Scientist: The target is a cyclic-phosphate processing receiver domain-containing protein from Flavobacteriales, possibly just one domain of it: MELTKRLLFLDDIRYPIEAYHYTKQDIFLRKEWHIVRNYEQFVNRIMEKGLPEMISFDHDLADVHYLKPNADEYTEKTGYDCAKWLIEYCMDNYLDVPKFYCHSMNPVGKKNILSLLENFKQL

The starting minibinder is: MIKVFKGSELTEEDAEELRDLLREAGRDVDDIDELIELLSEALEIYFDKDRGLLFFVTEDGILAVADIIDDELYYQIIEEV

A model of the two together, with the target as the first chain:
Amino acid sequence: MELTKRLLFLDDIRYPIEAYHYTKQDIFLRKEWHIVRNYEQFVNRIMEKGLPEMISFDHDLADVHYLKPNADEYTEKTGYDCAKWLIEYCMDNYLDVPKFYCHSMNPVGKKNILSLLENFKQL
Amino acid sequence: MIKVFKGSELTEEDAEELRDLLREAGRDVDDIDELIELLSEALEIYFDKDRGLLFFVTEDGILAVADIIDDELYYQIIEEV
């Protein structure tokens, strides 16, 4: 019997095991992580397999110089955009948001993501 | 900088080199024999010096990312091979 990957890690380049070193959270050493690298993958994973048990967010999902060298597309979606989508998905489907964490090293992005999710959770 | 080793052909010299690379990346490795034993079943082993990460591929095509934490090997299977 193959274990389902019930934890979702949103990060454009890192693996969960890397996040352990600066978060010190043992959860990042677990084997049950599904990794998504951008907004599209985040949405597709949830649409295909439903809500994970837990999501850990990063905020900064793209370096425009590497992923889109064309300067016309500076509005790359972030982890905050993923959190906004998640909330709308949960509202539309009458679901609670799953457990969440933010492993972002961007303190403003981390605060914004966590505040958004905490505010929805209390409604 | 990615260094590649073949698990079934790991020599003691390869293992010492891997330990030195891990230590340069800030990983505290005391028991090289245990590390060799764990990695000897991998088809290929990659070390990413810039990130301090190990990757290994099995004959079954399983790709895993790994790290040494408190002299223990932790790994996570990733689906990209």
């Amino acid at each position: 019997m193959e274990l389902t990957k019930r934890l979702l890690f949103l990060d454009d380049i890192r693996y969960p095991i890397e996040a352990y070193h600066y978060t010190k959270q043992d959860i990042f050493l677990r084997k049950e992580w599904h990794i998504v690298r951008n907004y599209e993958q985040f949405v597709n994973r949830i649409m295909e397999k439903g809500l994970p048990e837990m999501i850990s967010f990063d905020h900064d999902l793209a370096d425009v110089h590497y992923l889109k060298p064309n300067a016309d597309e500076y509005t790359e979606k972030t982890g905050y955009d993923c959190a906004k989508w998640l909330i709308e998905y949960c509202m539309d489907n009458y679901l609670d948001v799953p457990k969440f964490y933010c492993h972002s090293m961007n303190p403003v992005g981390k605060k914004n993501i966590l505040s958004l999710l905490e505010n929805f959770k209390q409604l | 900088m990615i260094k590649v080793f073949k698990g079934s052909e790991l020599t003691e010299e390869d293992a010492e080199e891997l330990r030195d690379l891990l230590r340069e990346a800030g990983r505290d490795v005391d028991d090289i024999d245990e590390l060799i034993e764990l990695l000897s079943e991998a088809l290929e082993i990659y070390f990413d010096k810039d990130r301090g990460l190990l990757f290994f591929v099995t004959e079954d095509g399983i790709l895993a990312v790994a790290d040494i934490i408190d002299d223990e090997l932790y790994y996570q299977i990733i689906e990209e091979v």

Where do they meet?

Colleague: Around the target's Tyr15, Ile17, Glu18 and His21, extending to its Leu29 and Lys31. The binder covers this patch mainly with strands, flanked by two loop arginines. All structures and binding effects here come from computer prediction, not laboratory tests.

Scientist: In the binder, take Arg51 to Lys and Gln76 to Ser. Loop residue Arg51 forms a salt bridge with target Glu18, touches Tyr15 and hydrogen-bonds to Ile13's backbone. Strand residue Gln76 bonds to the target backbone at Ile17, Phe28 and Arg30. Where does this variant land relative to the start?

Colleague: Below it, in the prediction. Both replacements only graze the target. Lysine probably cannot reproduce arginine's spread of hydrogen bonds, and serine lacks glutamine's reach, but either could be responsible.

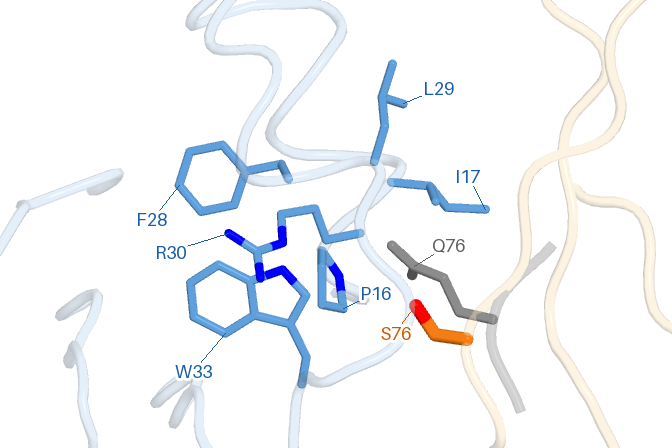
Gln76 to Ser near target Ile17, Phe28 and Arg30, with the old side chain gray, the new one orange and target residues blue. The close-ups each come from a single predicted structure, whose polar contacts are dashed; the text goes by what most predictions agree on, which may be fewer bonds.

Scientist: What's the verdict on Asp28 to Asn in a loop and Val57 to Ile in a strand? Neither has a steady target contact.

Colleague: Favourable: predicted binding improves, making this the current lead. The new residues also stay off the target, so contacts don't explain the gain.

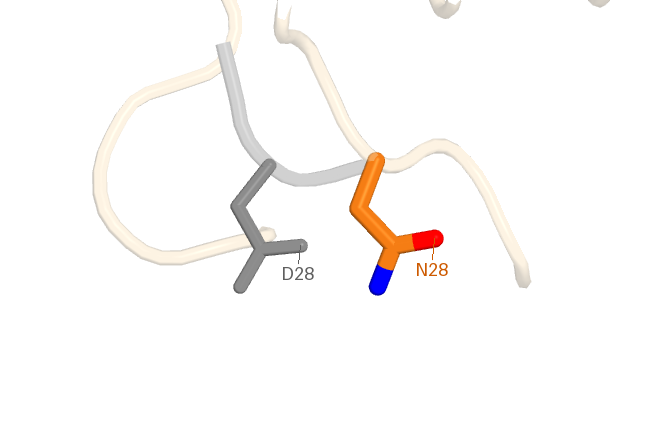
Asp28 to Asn, with no target residue close enough to draw.

Scientist: Consider Glu12 to Lys, Val65 to Tyr and Ile78 to Leu. Glu12 sits in a helix, off the interface. On the strands, Val65 touches target Tyr15 and Ile17, and Ile78 touches that same tyrosine. Harmful or helpful?

Colleague: Harmful, as modelled. Tyr65 and Leu78 keep those partners, but binder Gln76 loses its hold on target Ile17. No single swap can be blamed.

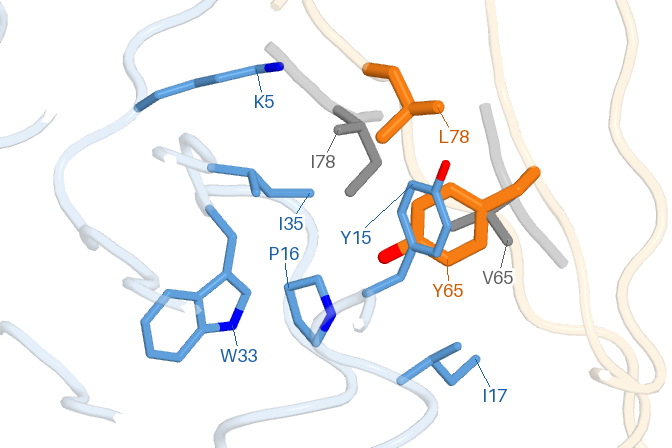
Val65 to Tyr and Ile78 to Leu beside target Tyr15, Ile17 and Ile35.

Scientist: Now Val65 to Tyr comes with Gly52 to Ala and Ile77 to Leu, two strand positions without steady target contacts in the current lead. Where does that land?

Colleague: Above the lead in predicted binding, so all three carry forward. Tyr65 touches target Tyr15, Pro16 and Ile17 and bonds to Ile17's backbone. Leu77 makes a backbone hydrogen bond to target Lys5, while Gln76 shifts toward target Lys31 and Trp33. Broader coverage may help, though tyrosine also appeared in a losing combination.

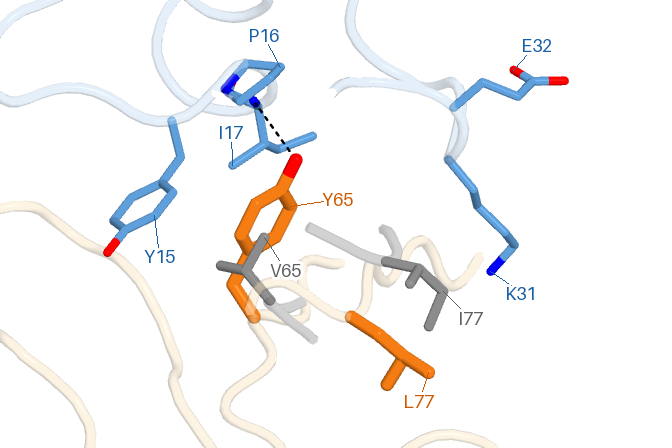
Val65 to Tyr and Ile77 to Leu with target Tyr15, Pro16, Ile17 and Lys31.

Scientist: What's the verdict on Gly61 to Asn, at a strand position off the interface?

Colleague: Neutral. Predicted binding is about the same, and Gly61 stays. Asparagine finds no target partner either.

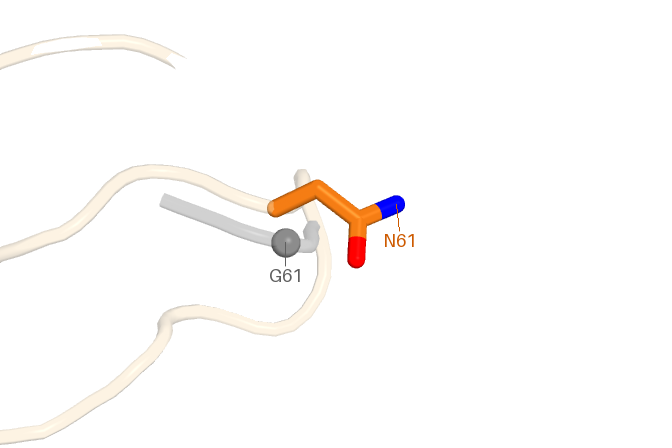
Gly61 to Asn, with no target residue in drawing range.

Scientist: Are Ala42 to Leu and Lys49 to Glu harmful or helpful? Both are loop positions with no lasting target contact.

Colleague: Very harmful, the prediction says. Neither replacement engages the target, yet Phe55 loses target Tyr15, and Tyr65 loses its packing against target Pro16 and Ile17. That suggests an indirect change in how the binder sits.

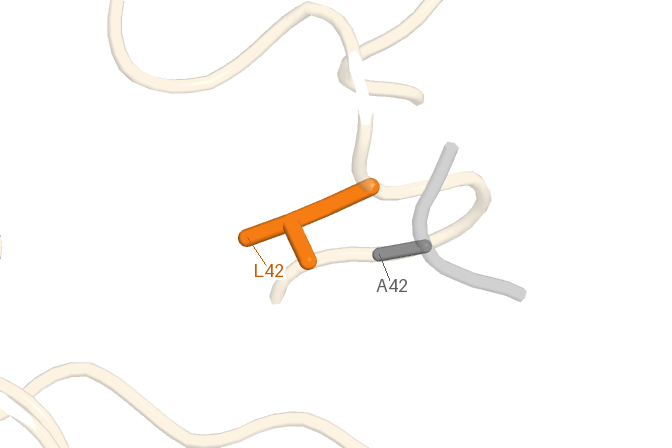
Ala42 to Leu, with the old binder laid onto the new pose and no target residue nearby.

Scientist: Take Arg27 to Lys, Arg51 to Val and Gln76 to Glu. Loop residue Arg27 bonds to target His21, Arg51 holds target Ile13, Tyr15 and Glu18, and Gln76 now meets target Lys31 and Trp33. Where does this variant land?

Colleague: Far below the current lead, with no reliable bound arrangement predicted. Valine cannot form a salt bridge, and glutamate's side chain cannot donate hydrogen bonds to backbone carbonyls. Either may contribute.

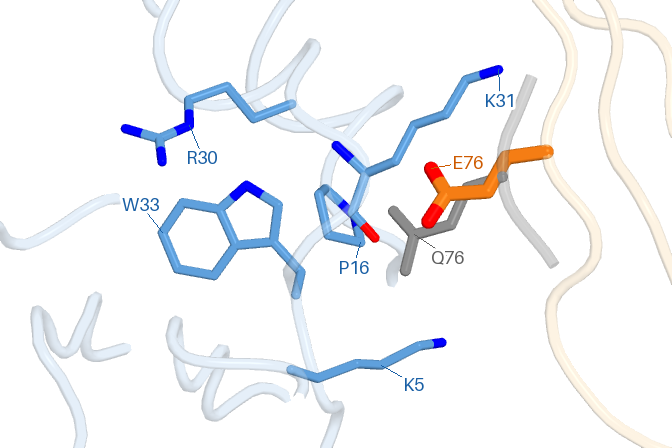
Gln76 to Glu near target Arg30, Lys31 and Trp33.

Scientist: And the verdict on Glu12 to Lys with Phe47 to Tyr, helix and strand positions outside the interface?

Colleague: Neutral, with computed binding little changed, so neither is kept. Both remain out of contact, and extra packing elsewhere against target Tyr15 and Ile17 brings no clear benefit.

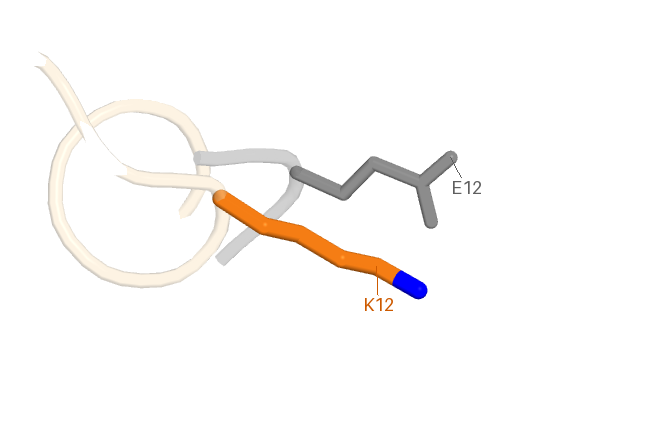
Glu12 to Lys, with no target residue near enough to show.

Scientist: Asp30 to Ser and Ala42 to Leu alter loop residues clear of the target, while Ile78 to Leu alters a contact with target Tyr15. Together, harmful or helpful?

Colleague: Strongly harmful to predicted binding. Leu78 has no steady contact, and Gln76 trades target Lys31 and Trp33 for Phe28 and Arg30. Both variants containing Leu42 fare badly, which makes it a suspect too.

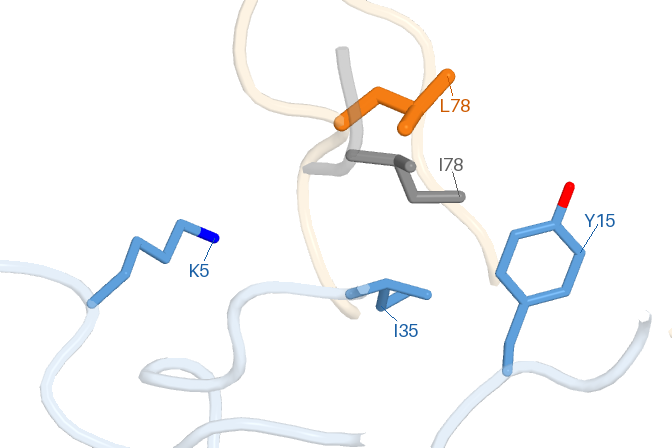
Ile78 to Leu beside target Lys5, Tyr15 and Ile35.

Scientist: Where does Ile78 to Leu land when paired with Ser8 to Asn, at a loop position with no target partner?

Colleague: Below the current lead, as modelled. Leu78 still touches target Tyr15, but binder Arg51, Leu53 and Tyr65 each lose some packing. Isoleucine's branching may fit better here, although the leucine swap never appears alone.

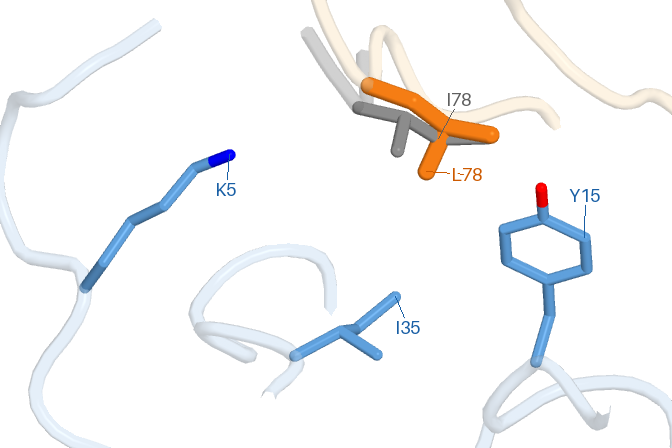
Ile78 to Leu, with target Lys5, Tyr15 and Ile35 drawn.

Scientist: Strand residue Asp67 rests against target Ile17 and hydrogen-bonds to His21. What's the verdict on Asp67 to Tyr?

Colleague: Unfavourable, with much weaker binding expected and no dependable placement on the target. The bulky ring probably crowds a spot where a short carboxylate pairs neatly with histidine.

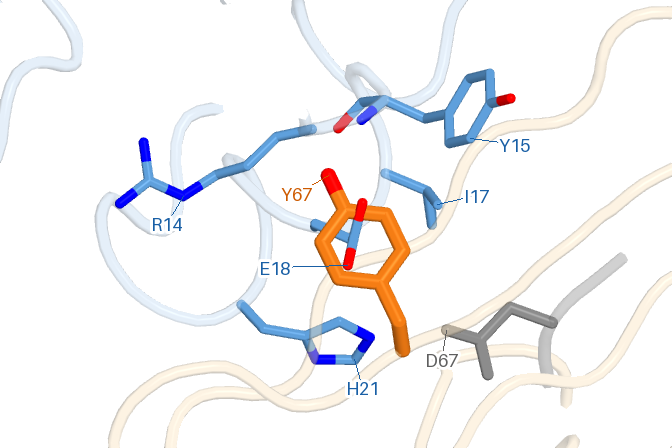
Asp67 to Tyr, laid onto the earlier design's pose near target Ile17, Glu18 and His21.

Scientist: Tyr65 covers target Tyr15, Pro16 and Ile17 and bonds to the backbone there. Is Tyr65 to Met harmful or helpful?

Colleague: Helpful in the prediction, and it becomes the current lead. Met65 packs against target Tyr15 and Ile17, while Gln76 regains its bonds to the target backbone at Ile17 and Phe28, though some packing elsewhere is lost. Flexible methionine plausibly covers the hydrophobic patch without competing for glutamine's partner.

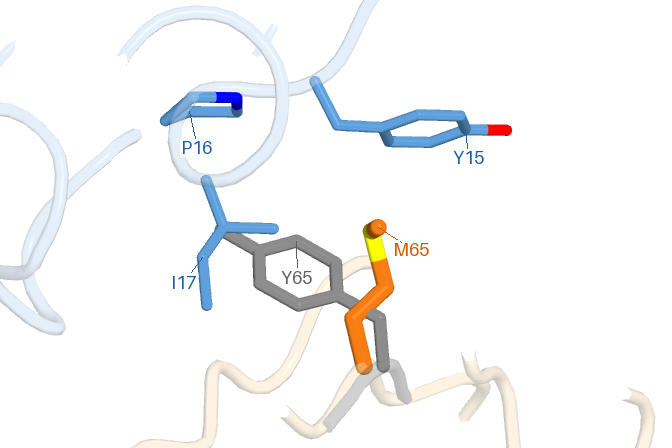
Tyr65 to Met against target Tyr15, Pro16 and Ile17.

Scientist: Where does Glu12 to Lys land by itself, given that this helix position has no target contact?

Colleague: Below the current lead, by prediction. Lys12 stays off the target, yet binder Phe55, Met65 and Ile78 lose target Tyr15, Ile17 and Ile35, respectively. The link is unclear, especially as the earlier pairing with Tyr47 is neutral.

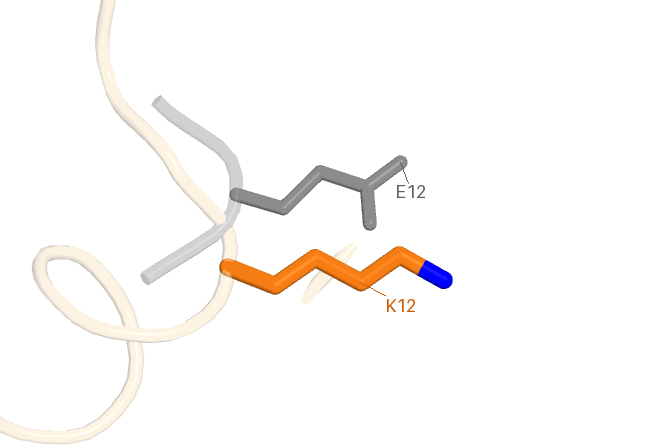
Glu12 to Lys, with no target residue within drawing distance.

Scientist: What's the verdict on Met65 to Trp with Ile69 to Met? Met65 touches target Tyr15 and Ile17, and Ile69, on the same strand, touches target Tyr20 and Leu29.

Colleague: Very unfavourable: predicted binding falls sharply, and no trustworthy complex emerges. Tryptophan may be too large even for a position that can hold tyrosine, but the other swap could matter too.

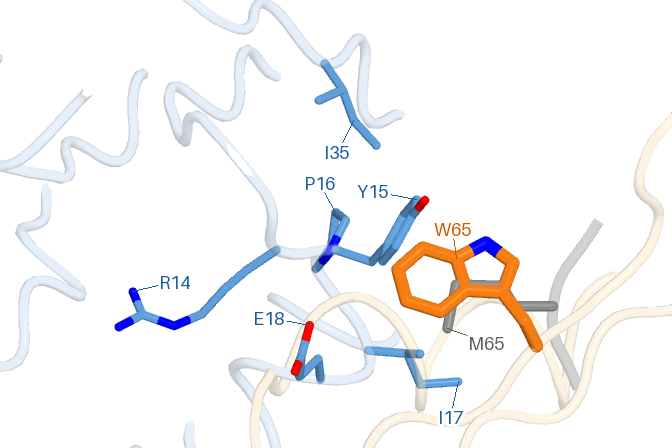
Met65 to Trp, laid onto the earlier design's pose beside target Tyr15, Pro16 and Ile17.

Scientist: Consider Arg27 to Asp, Asp67 to Lys and Tyr75 to Gly. Arg27 and Asp67 both bond to target His21, and strand residue Tyr75 bonds through its backbone to target Lys31. Harmful or helpful?

Colleague: Severely harmful, as computed, leaving the binder's position uncertain. Reversing both charges probably disrupts the bonding around the histidine, and glycine may loosen the strand. Their effects can't be separated.

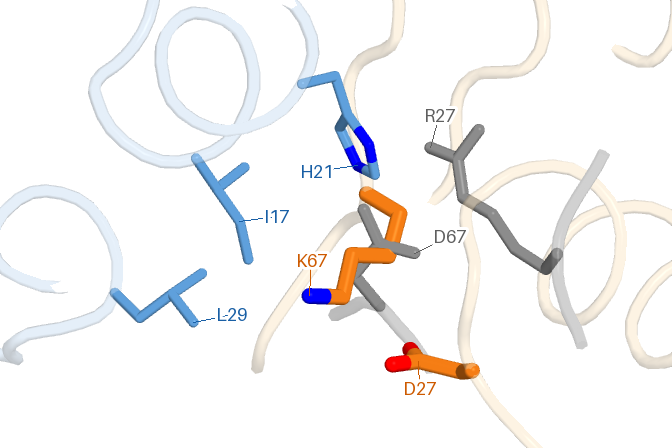
Arg27 to Asp and Asp67 to Lys, laid onto the earlier design's pose near target Ile17, His21 and Leu29.

Scientist: Leu54 lies in a strand and makes no steady target contact. Where does Leu54 to Met land?

Colleague: Far below the current lead in predicted binding. Met54 doesn't engage the target, and the modest shifts, including Ile78 losing target Ile35, hardly explain the drop. Leucine may support the strand that presents binder Leu53 and Phe55.

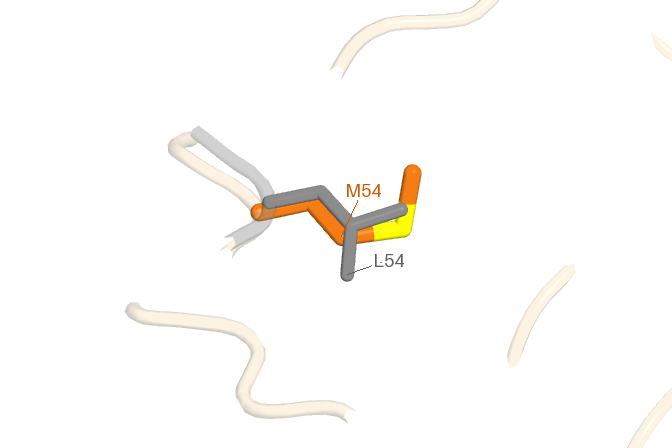
Leu54 to Met, with no target residue close enough to appear.

Scientist: Which design is best overall?

Colleague: The one combining Asp28 to Asn, Gly52 to Ala, Val57 to Ile, Val65 to Met and Ile77 to Leu. It has a confidently modelled interface and is predicted to bind far better than the start: MIKVFKGSELTEEDAEELRDLLREAGRNVDDIDELIELLSEALEIYFDKDRALLFFITEDGILAMADIIDDELYYQLIEEV

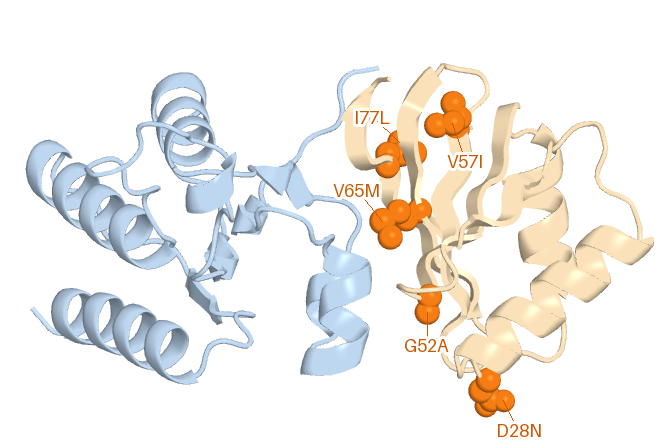
The final complex, with the target pale blue, the binder pale orange and side chains that differ from the start as orange spheres.

Scientist: So what does this target want from a binder?

Colleague: The predictions favour hydrophobic cover for target Tyr15 and Ile17, supplied by binder Phe55, Met65 and Ile78, with methionine preferred over tyrosine at 65. Binder Ile69 and Tyr74 extend that cover to target Leu29.

Around it, they favour well-placed polar groups: Arg51 for target Glu18, Arg27 and a short Asp67 for target His21, and Gln76's amide for the target backbone. The binder's own backbone at 75, 77 and 78 bonds to target Lys31 and Lys5, so that strand is probably worth preserving.

They disfavour tyrosine at binder position 67 and, on evidence from combined swaps, tryptophan at 65, leucine at 42 or 78, and shortening or reversing those polar groups. They also favour keeping binder Leu54 and Glu12, even though neither has a steady contact with the target.